User: The target is a tail fiber assembly protein: MKMHYYKDENNGVWGYDEDQVAAGIVRDGLIEITEKEADKLLAPPPPTKEQLVENAESKKQRLMAEATVMIDTLQGAIDFEMATDEEVKSLKEWKKYRIMLNRVDASKAPDIEWPVKP

The starting design is a minibinder: QPFAALDAFEFPVDEGGRAELYYILRKGRGKMLTDEQLRRALEALRAGDLDALKAVFEEVQREHPDDEAVQDLADQAINLIKRTARELAAQ

Predicted structure:
Amino acid sequence: MKMHYYKDENNGVWGYDEDQVAAGIVRDGLIEITEKEADKLLAPPPPTKEQLVENAESKKQRLMAEATVMIDTLQGAIDFEMATDEEVKSLKEWKKYRIMLNRVDASKAPDIEWPVKP
Amino acid sequence: QPFAALDAFEFPVDEGGRAELYYILRKGRGKMLTDEQLRRALEALRAGDLDALKAVFEEVQREHPDDEAVQDLADQAINLIKRTARELAAQ
């Protein structure tokens, strides 16, 4: 879907698709701008500290959940004597990763050093 | 399918309003969103249907489980949607 962008006299941004442009519904008095100019006008303010902490907490929770699934799967393979040597090694690495991840303090965002996934 | 003009993002919400969500959708086009997902998300955003908008980003996360850049962008969008919902409930 291709979008055509326009601005009004107050630097408000208006977007129309190809069908809308062809139908002639673009409001009078708008100035066509590039996507780059539209991006500049629409760019959000920098995130607040609270937003950065919230985003970091969401990332931590998602990575913790992923690590838990990986650990449970690998442990299951070991428990049933189906694990390869690589899977045994991988379990150890994922357990270490989860420990380091759990210690991440989201309140320190954006100054967070994320542990590297195995 | 044809769809109406996008709304101008001239509203007073300071912390993740419609303009910021629209910005994320534009940056995700062709990278993490199919044309159909983009259409659904823009229709949801214009209608103020935050649940439908959130569902699109959750779908994108499920489709790209190993792409950390996609996961990070979707997390940002979902958190913005949650903030927007909290602001509306507080009015």
């Amino acid at each position: 879907m291709k979008m055509h962008y326009y601005k009004d006299e107050n630097n408000g941004v208006w977007g129309y698709d190809e069908d809308q442009v062809a139908a002639g519904i673009v409001r009078d008095g708008l100035i066509e701008i590039t996507e780059k100019e539209a991006d500049k006008l629409l760019a959000p303010p920098p995130p607040t500290k609270e937003q950065l902490v919230e985003n970091a907490e969401s990332k931590k929770q998602r990575l913790m959940a992923e690590a838990t699934v990986m650990i449970d799967t690998l442990q299951g393979a070991i428990d049933f004597e189906m694990a390869t040597d690589e899977e045994v090694k991988s379990l150890k690495e994922w357990k270490k990763y989860r420990i380091m991840l759990n210690r991440v303090d989201a309140s320190k965002a954006p100054d967070i050093e994320w542990p590297v996934k195995p | 399918q044809p769809f109406a003009a996008l709304d101008a993002f001239e509203f007073p919400v300071d912390e993740g309003g419609r303009a910021e969500l629209y910005y994320i959708l534009r940056k995700g086009r062709g990278k993490m969103l199919t044309d159909e997902q983009l259409r659904r998300a823009l229709e949801a955003l214009r209608a103020g249907d935050l649940d439908a908008l959130k569902a699109v980003f959750e779908e994108v996360q499920r489709e790209h489980p190993d792409d950390e850049a996609v996961q990070d962008l979707a997390d940002q969008a979902i958190n913005l949607i949650k903030r927007t919902a909290r602001e509306l409930a507080a009015q």

Where do they meet?

Reply: The binder's first helix lies against target Tyr5, Asp39 and Leu42 through Pro44. Its fourth helix pairs acidic side chains with target Lys59, Arg62 and Lys117, and arginines with target Glu54. All structures and mutation effects here are inferred from computer predictions, not measured.

User: Binder Glu10 grazes target Val13, and binder Glu68 forms salt bridges with target Arg62 and Lys117. Is binding stronger or weaker with E10G/E68P?

Reply: Weaker, by prediction, with no reliable pose. Proline removes the charge and may distort the fourth helix, though the glycine could also contribute.

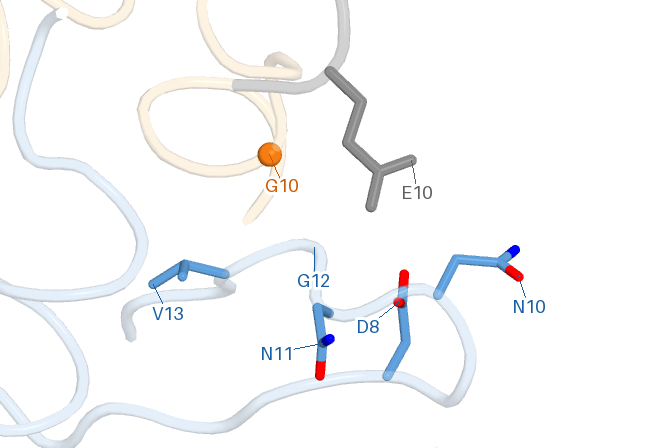
E10G overlaid on the earlier pose near target Asp8 and Val13, with old side chains gray, new ones orange and target residues blue. Throughout, dashed lines are the polar contacts of just the one model drawn; the description keeps to bonds found in a majority of the models.

User: E68W/N79Y replaces binder Glu68 again, along with Asn79, which hydrogen-bonds to target Asn55 and Ser58. A stronger binder than the start, or a weaker one?

Reply: A weaker one is predicted, and its placement is uncertain. Bulky aromatics probably substitute poorly for these polar pairings.

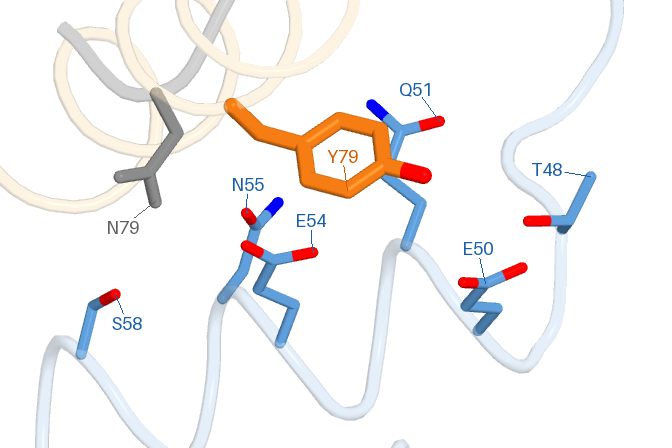
N79Y beside target Glu54, Asn55 and Ser58.

User: In the binder's opening loop, Phe3 rests on target Met1, while Ala5 has no regular partner. Does F3L/A5I reduce affinity?

Reply: No, predicted affinity stays about the same, and the starting design is kept. Leu3 brushes target Gly15, and binder Tyr22 stops packing against target Tyr5. The phenyl ring seems dispensable.

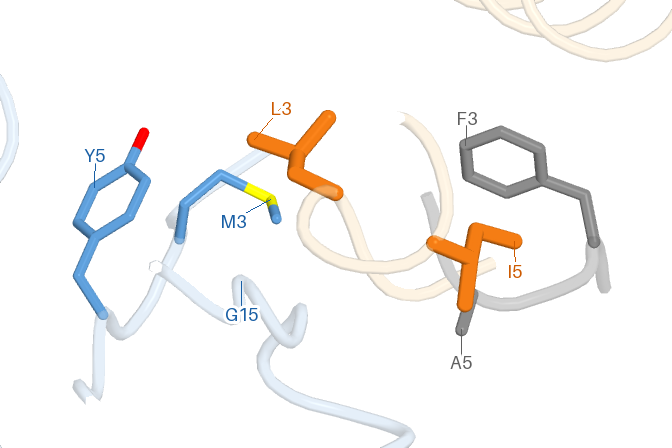
F3L/A5I near target Met3, Tyr5 and Gly15, with the old binder overlaid on the new pose.

User: Binder Arg29 hydrogen-bonds to the backbone of target Met1, and binder Asp75 pairs with target Arg62. Is R29Y/D75W bad news for binding?

Reply: Yes, the prediction is bad news, and no dependable pose emerges. Tryptophan cannot replace the salt bridge, which may explain part of the loss.

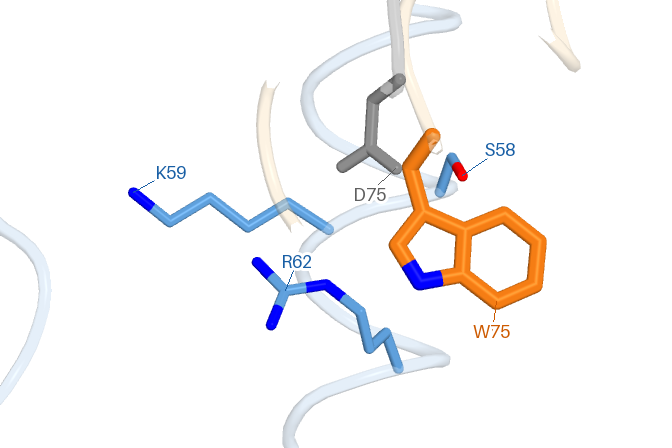
D75W beside target Ser58, Lys59 and Arg62.

User: In the binder, Phe9 has no stable contact, Glu10 grazes target Val13, and Leu38 in the second helix lies against target Met1. Tighter or looser after F9N/E10K/L38V?

Reply: Tighter, as modelled, making this the best design so far. The pose shifts: Asn9 hydrogen-bonds to target Gln20 and the Gly15 backbone, and rests on Tyr16. Binder Lys10 forms a salt bridge with target Asp8 and lies against Trp14. Binder Asp7 and Phe11 gain packing, while the first helix loses some and Val38 has no regular partner. The loop appears to complement the target's strand, although no single mutation can take the credit.

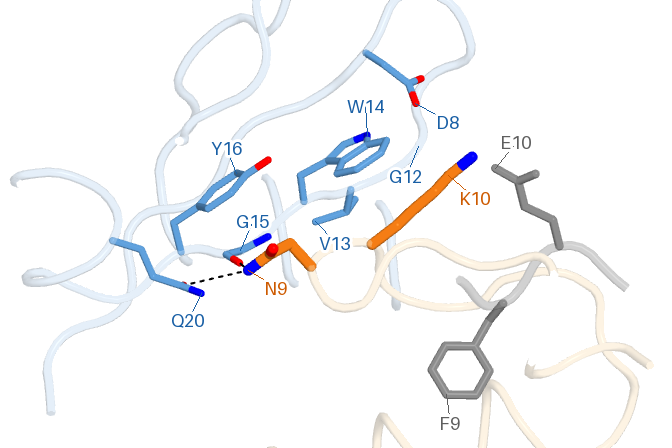
F9N/E10K near target Asp8, Trp14, Gly15 and Gln20, with the old binder overlaid on the new pose.

User: Binder Glu20 touches target Pro44, while binder Asp75 touches target Ser58 and pairs with Arg62. Which word fits binding with E20T/D75E, stronger or weaker?

Reply: Stronger, by prediction, so both carry forward. Thr20 only skims target Pro44, Glu75 keeps the same partners, and binder Gln76 meets target Asn55, while some first-helix contacts disappear. The longer acid may reach Arg62 more comfortably, but Thr20 could matter too.

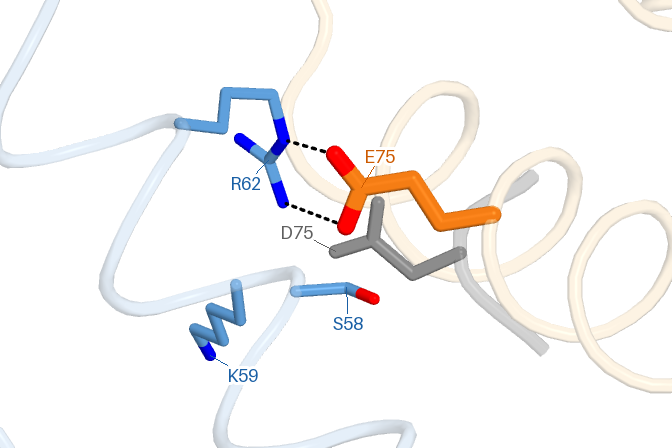
D75E beside target Ser58, Lys59 and Arg62.

User: Binder Arg29 now just brushes target Met1. Binder Glu68 and Glu75 both pair with target Arg62, and Glu68 also with Lys117. Is R29V/E68K/E75R a stronger or weaker binder than the best design so far?

Reply: A far weaker one is predicted, with no trustworthy placement. Two charge reversals facing a positive patch probably turn attraction into repulsion.

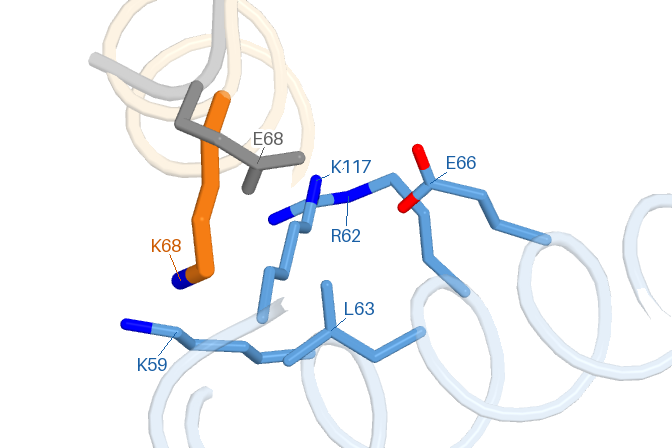
E68K overlaid on the earlier pose near target Arg62, Glu66 and Lys117.

User: Binder Gly16, in the first helix, makes no lasting contact. Does G16P reduce affinity?

Reply: No, it raises predicted affinity and is kept. Pro16 lightly touches target Pro45, and binder Val13 meets target Leu42, though binder Lys27 loses its salt bridge to target Asp39. Replacing flexible glycine with rigid proline may steady the helix start and the preceding loop.

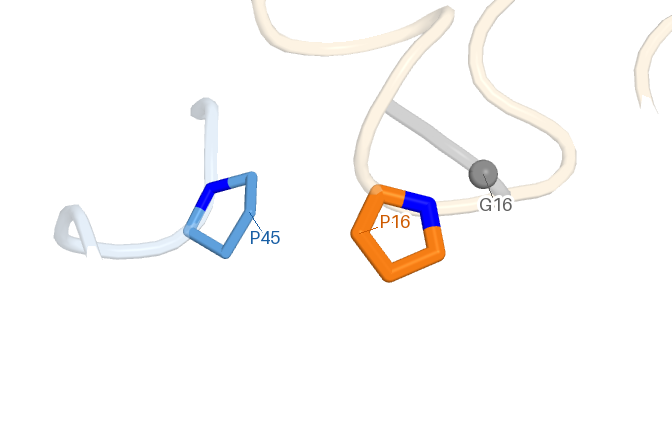
G16P near target Pro45, with the old binder overlaid on the new pose.

User: On the binder's fourth helix, Asp72 forms salt bridges with target Lys59 and Arg62, and Glu75 shares that arginine. Is D72R/E75V bad news for binding?

Reply: Yes, very bad news in the prediction, which cannot place the binder reliably. Arginine brings a positive charge to an already positive surface, and valine offers nothing to balance it, so the charge pairing probably breaks down.

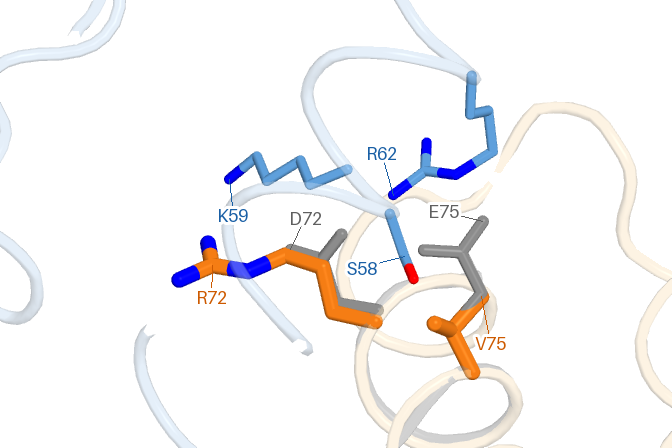
D72R/E75V overlaid on the earlier pose near target Ser58, Lys59 and Arg62.

User: Binder Asp7 sits against target Trp14, and binder Val13 against target Leu42. Tighter or looser binding after D7P/V13A?

Reply: Tighter, by prediction, and both mutations are adopted. Pro7 and Ala13 keep those partners, and binder Pro16 settles against target Pro45. Proline may stiffen the loop and suit the flat tryptophan ring, while alanine may allow a closer approach.

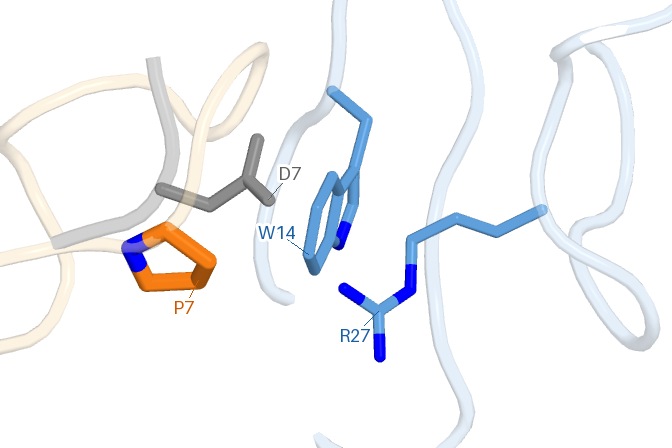
D7P beside target Trp14 and Arg27.

User: N9F/E68P changes binder Asn9, hydrogen-bonded to target Gly15 and Gln20, and binder Glu68, paired with target Arg62 and Lys117. Is binding stronger or weaker?

Reply: Much weaker in the prediction, which finds no convincing pose. Polar side chains vanish from two separate patches, and either loss could be responsible.

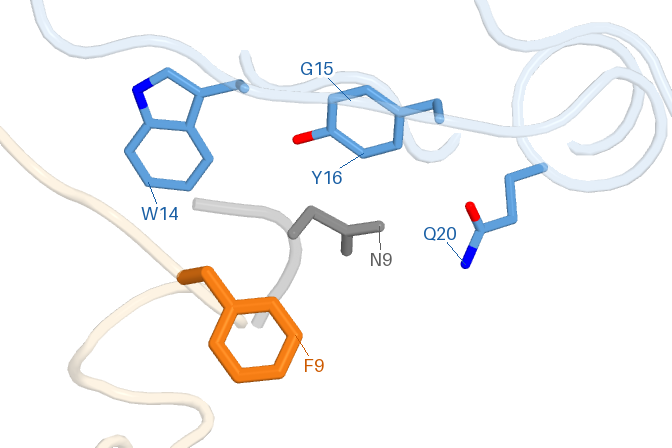
N9F overlaid on the earlier pose near target Gly15, Tyr16 and Gln20.

User: P7V/N9T stays within the binder's loop, replacing the proline on target Trp14 and that same asparagine. Is this variant a stronger binder than the best design so far, or a weaker one?

Reply: A far weaker one, as modelled. The binder shifts, with Val7 against target Val13 and Thr9 left without a stable partner. Binder Lys10 loses target Asp8 and Trp14, and binder Phe11 leaves target Tyr5, although binder Phe3, Ala4 and Arg26 find new contacts. Threonine is polar, but it may lack the reach and geometry of asparagine's amide. Losing the proline could also loosen the loop.

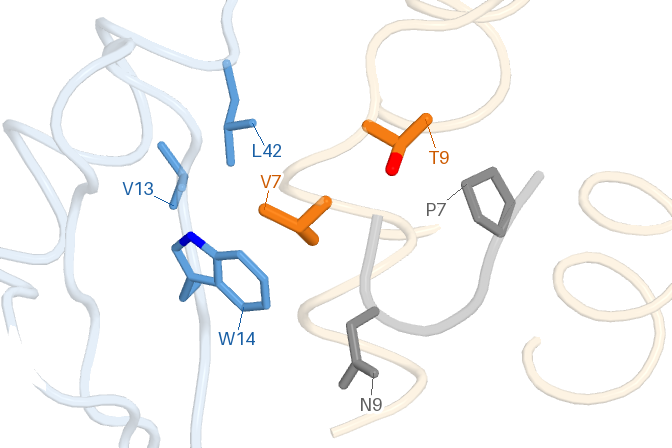
P7V/N9T near target Val13, Trp14 and Leu42, with the old binder overlaid on the new pose.

User: Binder Ala8 skims target Trp14, binder Lys10 lies on that ring and pairs with target Asp8, and binder Tyr22 touches target Leu42. Does A8G/K10G/Y22F reduce affinity?

Reply: Yes, predicted affinity falls sharply. In a shifted pose, neither glycine holds a contact, binder Pro7 leaves target Trp14, and binder Asn9 loses its hydrogen bonds to target Gly15. Binder Phe22 still touches Leu42, and binder Arg26 gains salt bridges to target Glu35 and Asp39. The loop therefore looks the likelier cause, since the glycines remove side chains and add flexibility on both sides of Asn9.

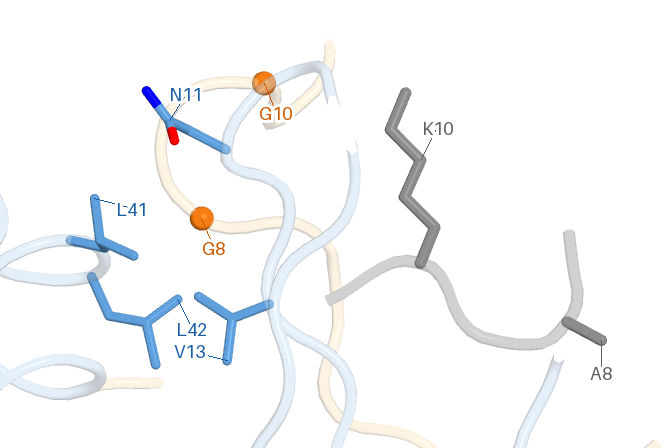
A8G/K10G with target Asn11, Val13 and Leu42, and the old binder overlaid on the new pose.

User: Binder Ala13 rests on target Leu42. Binder Asn79 lies against target Glu54 and hydrogen-bonds to Asn55 and Ser58. Is A13V/N79Y bad news for binding?

Reply: Yes, the computed loss is large, and the pose is unresolved. Valine at position 13 is compatible with a defined pose in earlier designs, so suspicion falls mainly on tyrosine, which is probably too big for the asparagine's hydrogen-bonding niche. Neither variant containing N79Y tests it alone, however.

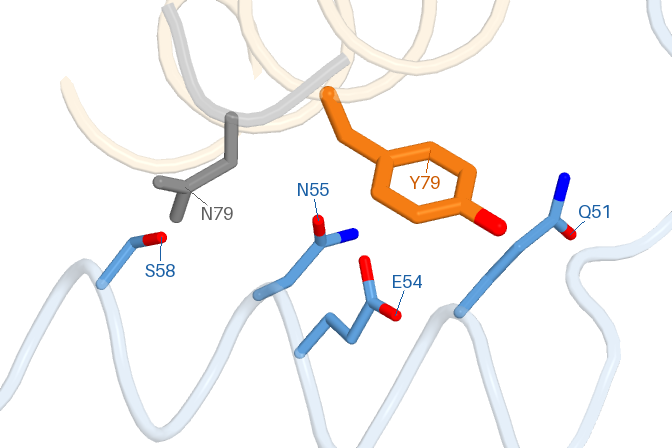
N79Y beside target Gln51, Glu54, Asn55 and Ser58.

User: Gln61 and Glu63, in the binder's third helix, have no regular partners on the target. Tighter or looser after Q61K/E63D?

Reply: Tighter, according to the prediction, so this becomes the best design so far. Lys61 and Asp63 make no lasting target contact either, and binder Tyr22 comes away from target Leu42. The contacts do not explain the gain.

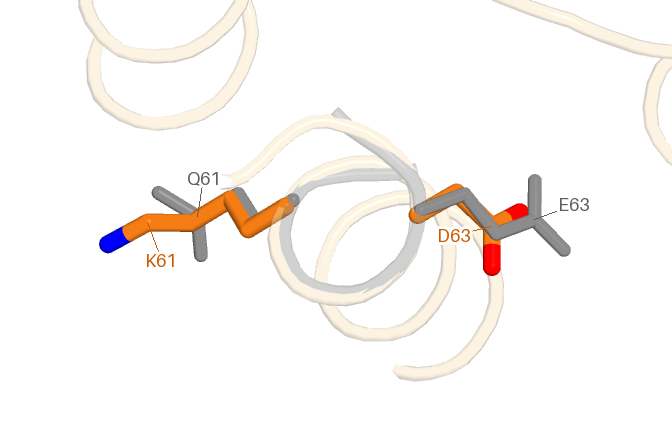
Q61K/E63D, with no target residue close enough to be drawn.

User: A13L/Q76R replaces the binder's alanine on target Leu42 and its glutamine on target Asn55. Which word fits the binding, stronger or weaker?

Reply: Weaker, by a wide predicted margin. Arg76 still touches Asn55, but the pose shifts, Leu13 has no stable contact, and binder Asn9 loses target Gly15 and Tyr16. Leucine may be too large for the space beside Leu42 and push the loop off the strand, though the arginine could share the blame.

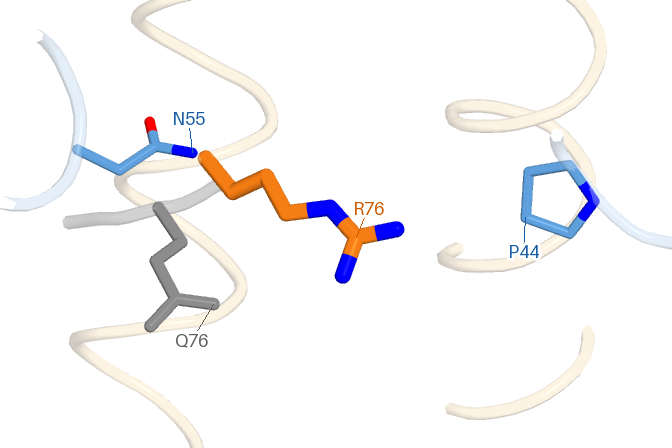
Q76R near target Pro44 and Asn55.

User: Binder Pro16 lies against target Pro45. Binder Glu68 now pairs with target Lys117 and sits near the like charge of target Glu66. Is P16A/E68W a stronger binder or a weaker one?

Reply: A much weaker one is predicted, with no clear placement. Tryptophan would remove any repulsion from Glu66, but also the salt bridge, and alanine gives up proline's rigidity. Either mutation could account for the loss.

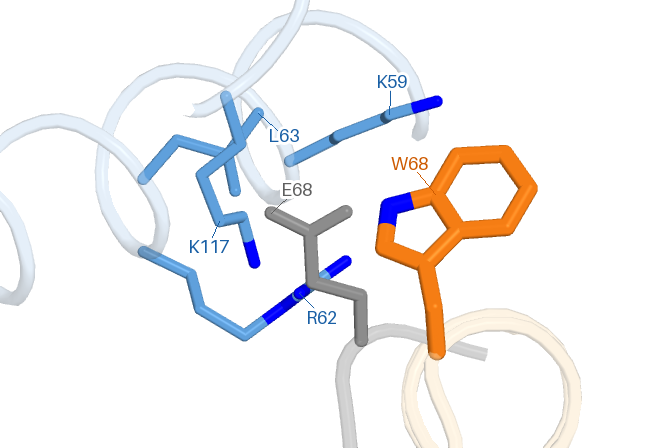
E68W beside target Lys59, Arg62, Leu63 and Lys117.

User: Which design comes out best overall?

Reply: The one carrying D7P/F9N/E10K/V13A/G16P/E20T/L38V/Q61K/E63D/D75E. It is predicted to bind far better than the start, and its interface is modelled with confidence. Its sequence is: QPFAALPANKFPADEPGRATLYYILRKGRGKMLTDEQVRRALEALRAGDLDALKAVFEEVKRDHPDDEAVQDLAEQAINLIKRTARELAAQ

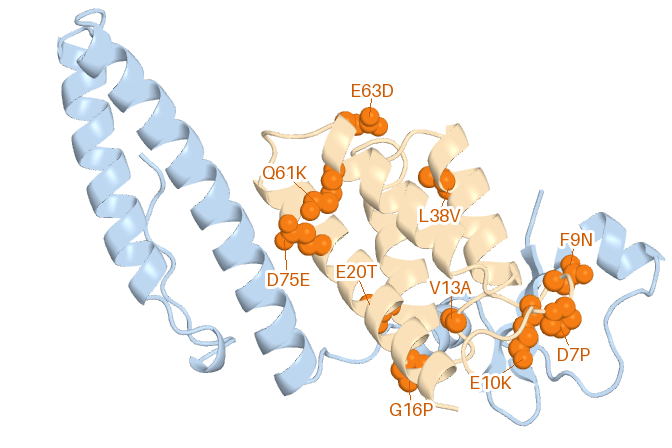
The final complex, with the target pale blue, the binder pale orange and side chains that differ from the start as orange spheres.

User: What does this target want from a binder?

Reply: The predictions favor a hold on two patches. At the first, a binder loop runs along the target strand from Val13 to Tyr16. Binder Asn9 supplies a small amide for hydrogen bonds to target Gly15 and Gln20, and binder Lys10 a positive charge for target Asp8. Binder Phe11 pairs its backbone with target Val13 and sets its ring among Tyr5, Trp14 and Leu42. Around these, the favored binder residues are rigid prolines at 7 and 16, against target Trp14 and Pro45, and a small alanine at 13.

At the second patch, the binder's fourth helix matches the target's charges. The predictions favor acids at binder positions 68, 72 and 75, facing target Lys59, Arg62 and Lys117, and a compact amide at 79 for target Asn55 and Ser58. Binder Arg83 and Arg86 meet the acidic patch around target Glu54, although, like Phe11, they are untested by mutation.

Variants fare poorly in the predictions when they replace those acids with positive, bulky or nonpolar residues, or when they include tyrosine at 79, leucine at 13, glycines at 8 and 10, or the loss of Asn9. Each of these comes with other mutations, so the evidence is firmer for the overall pattern than for any one position: a stiff loop that hydrogen-bonds to the strand, and a helix with complementary charges.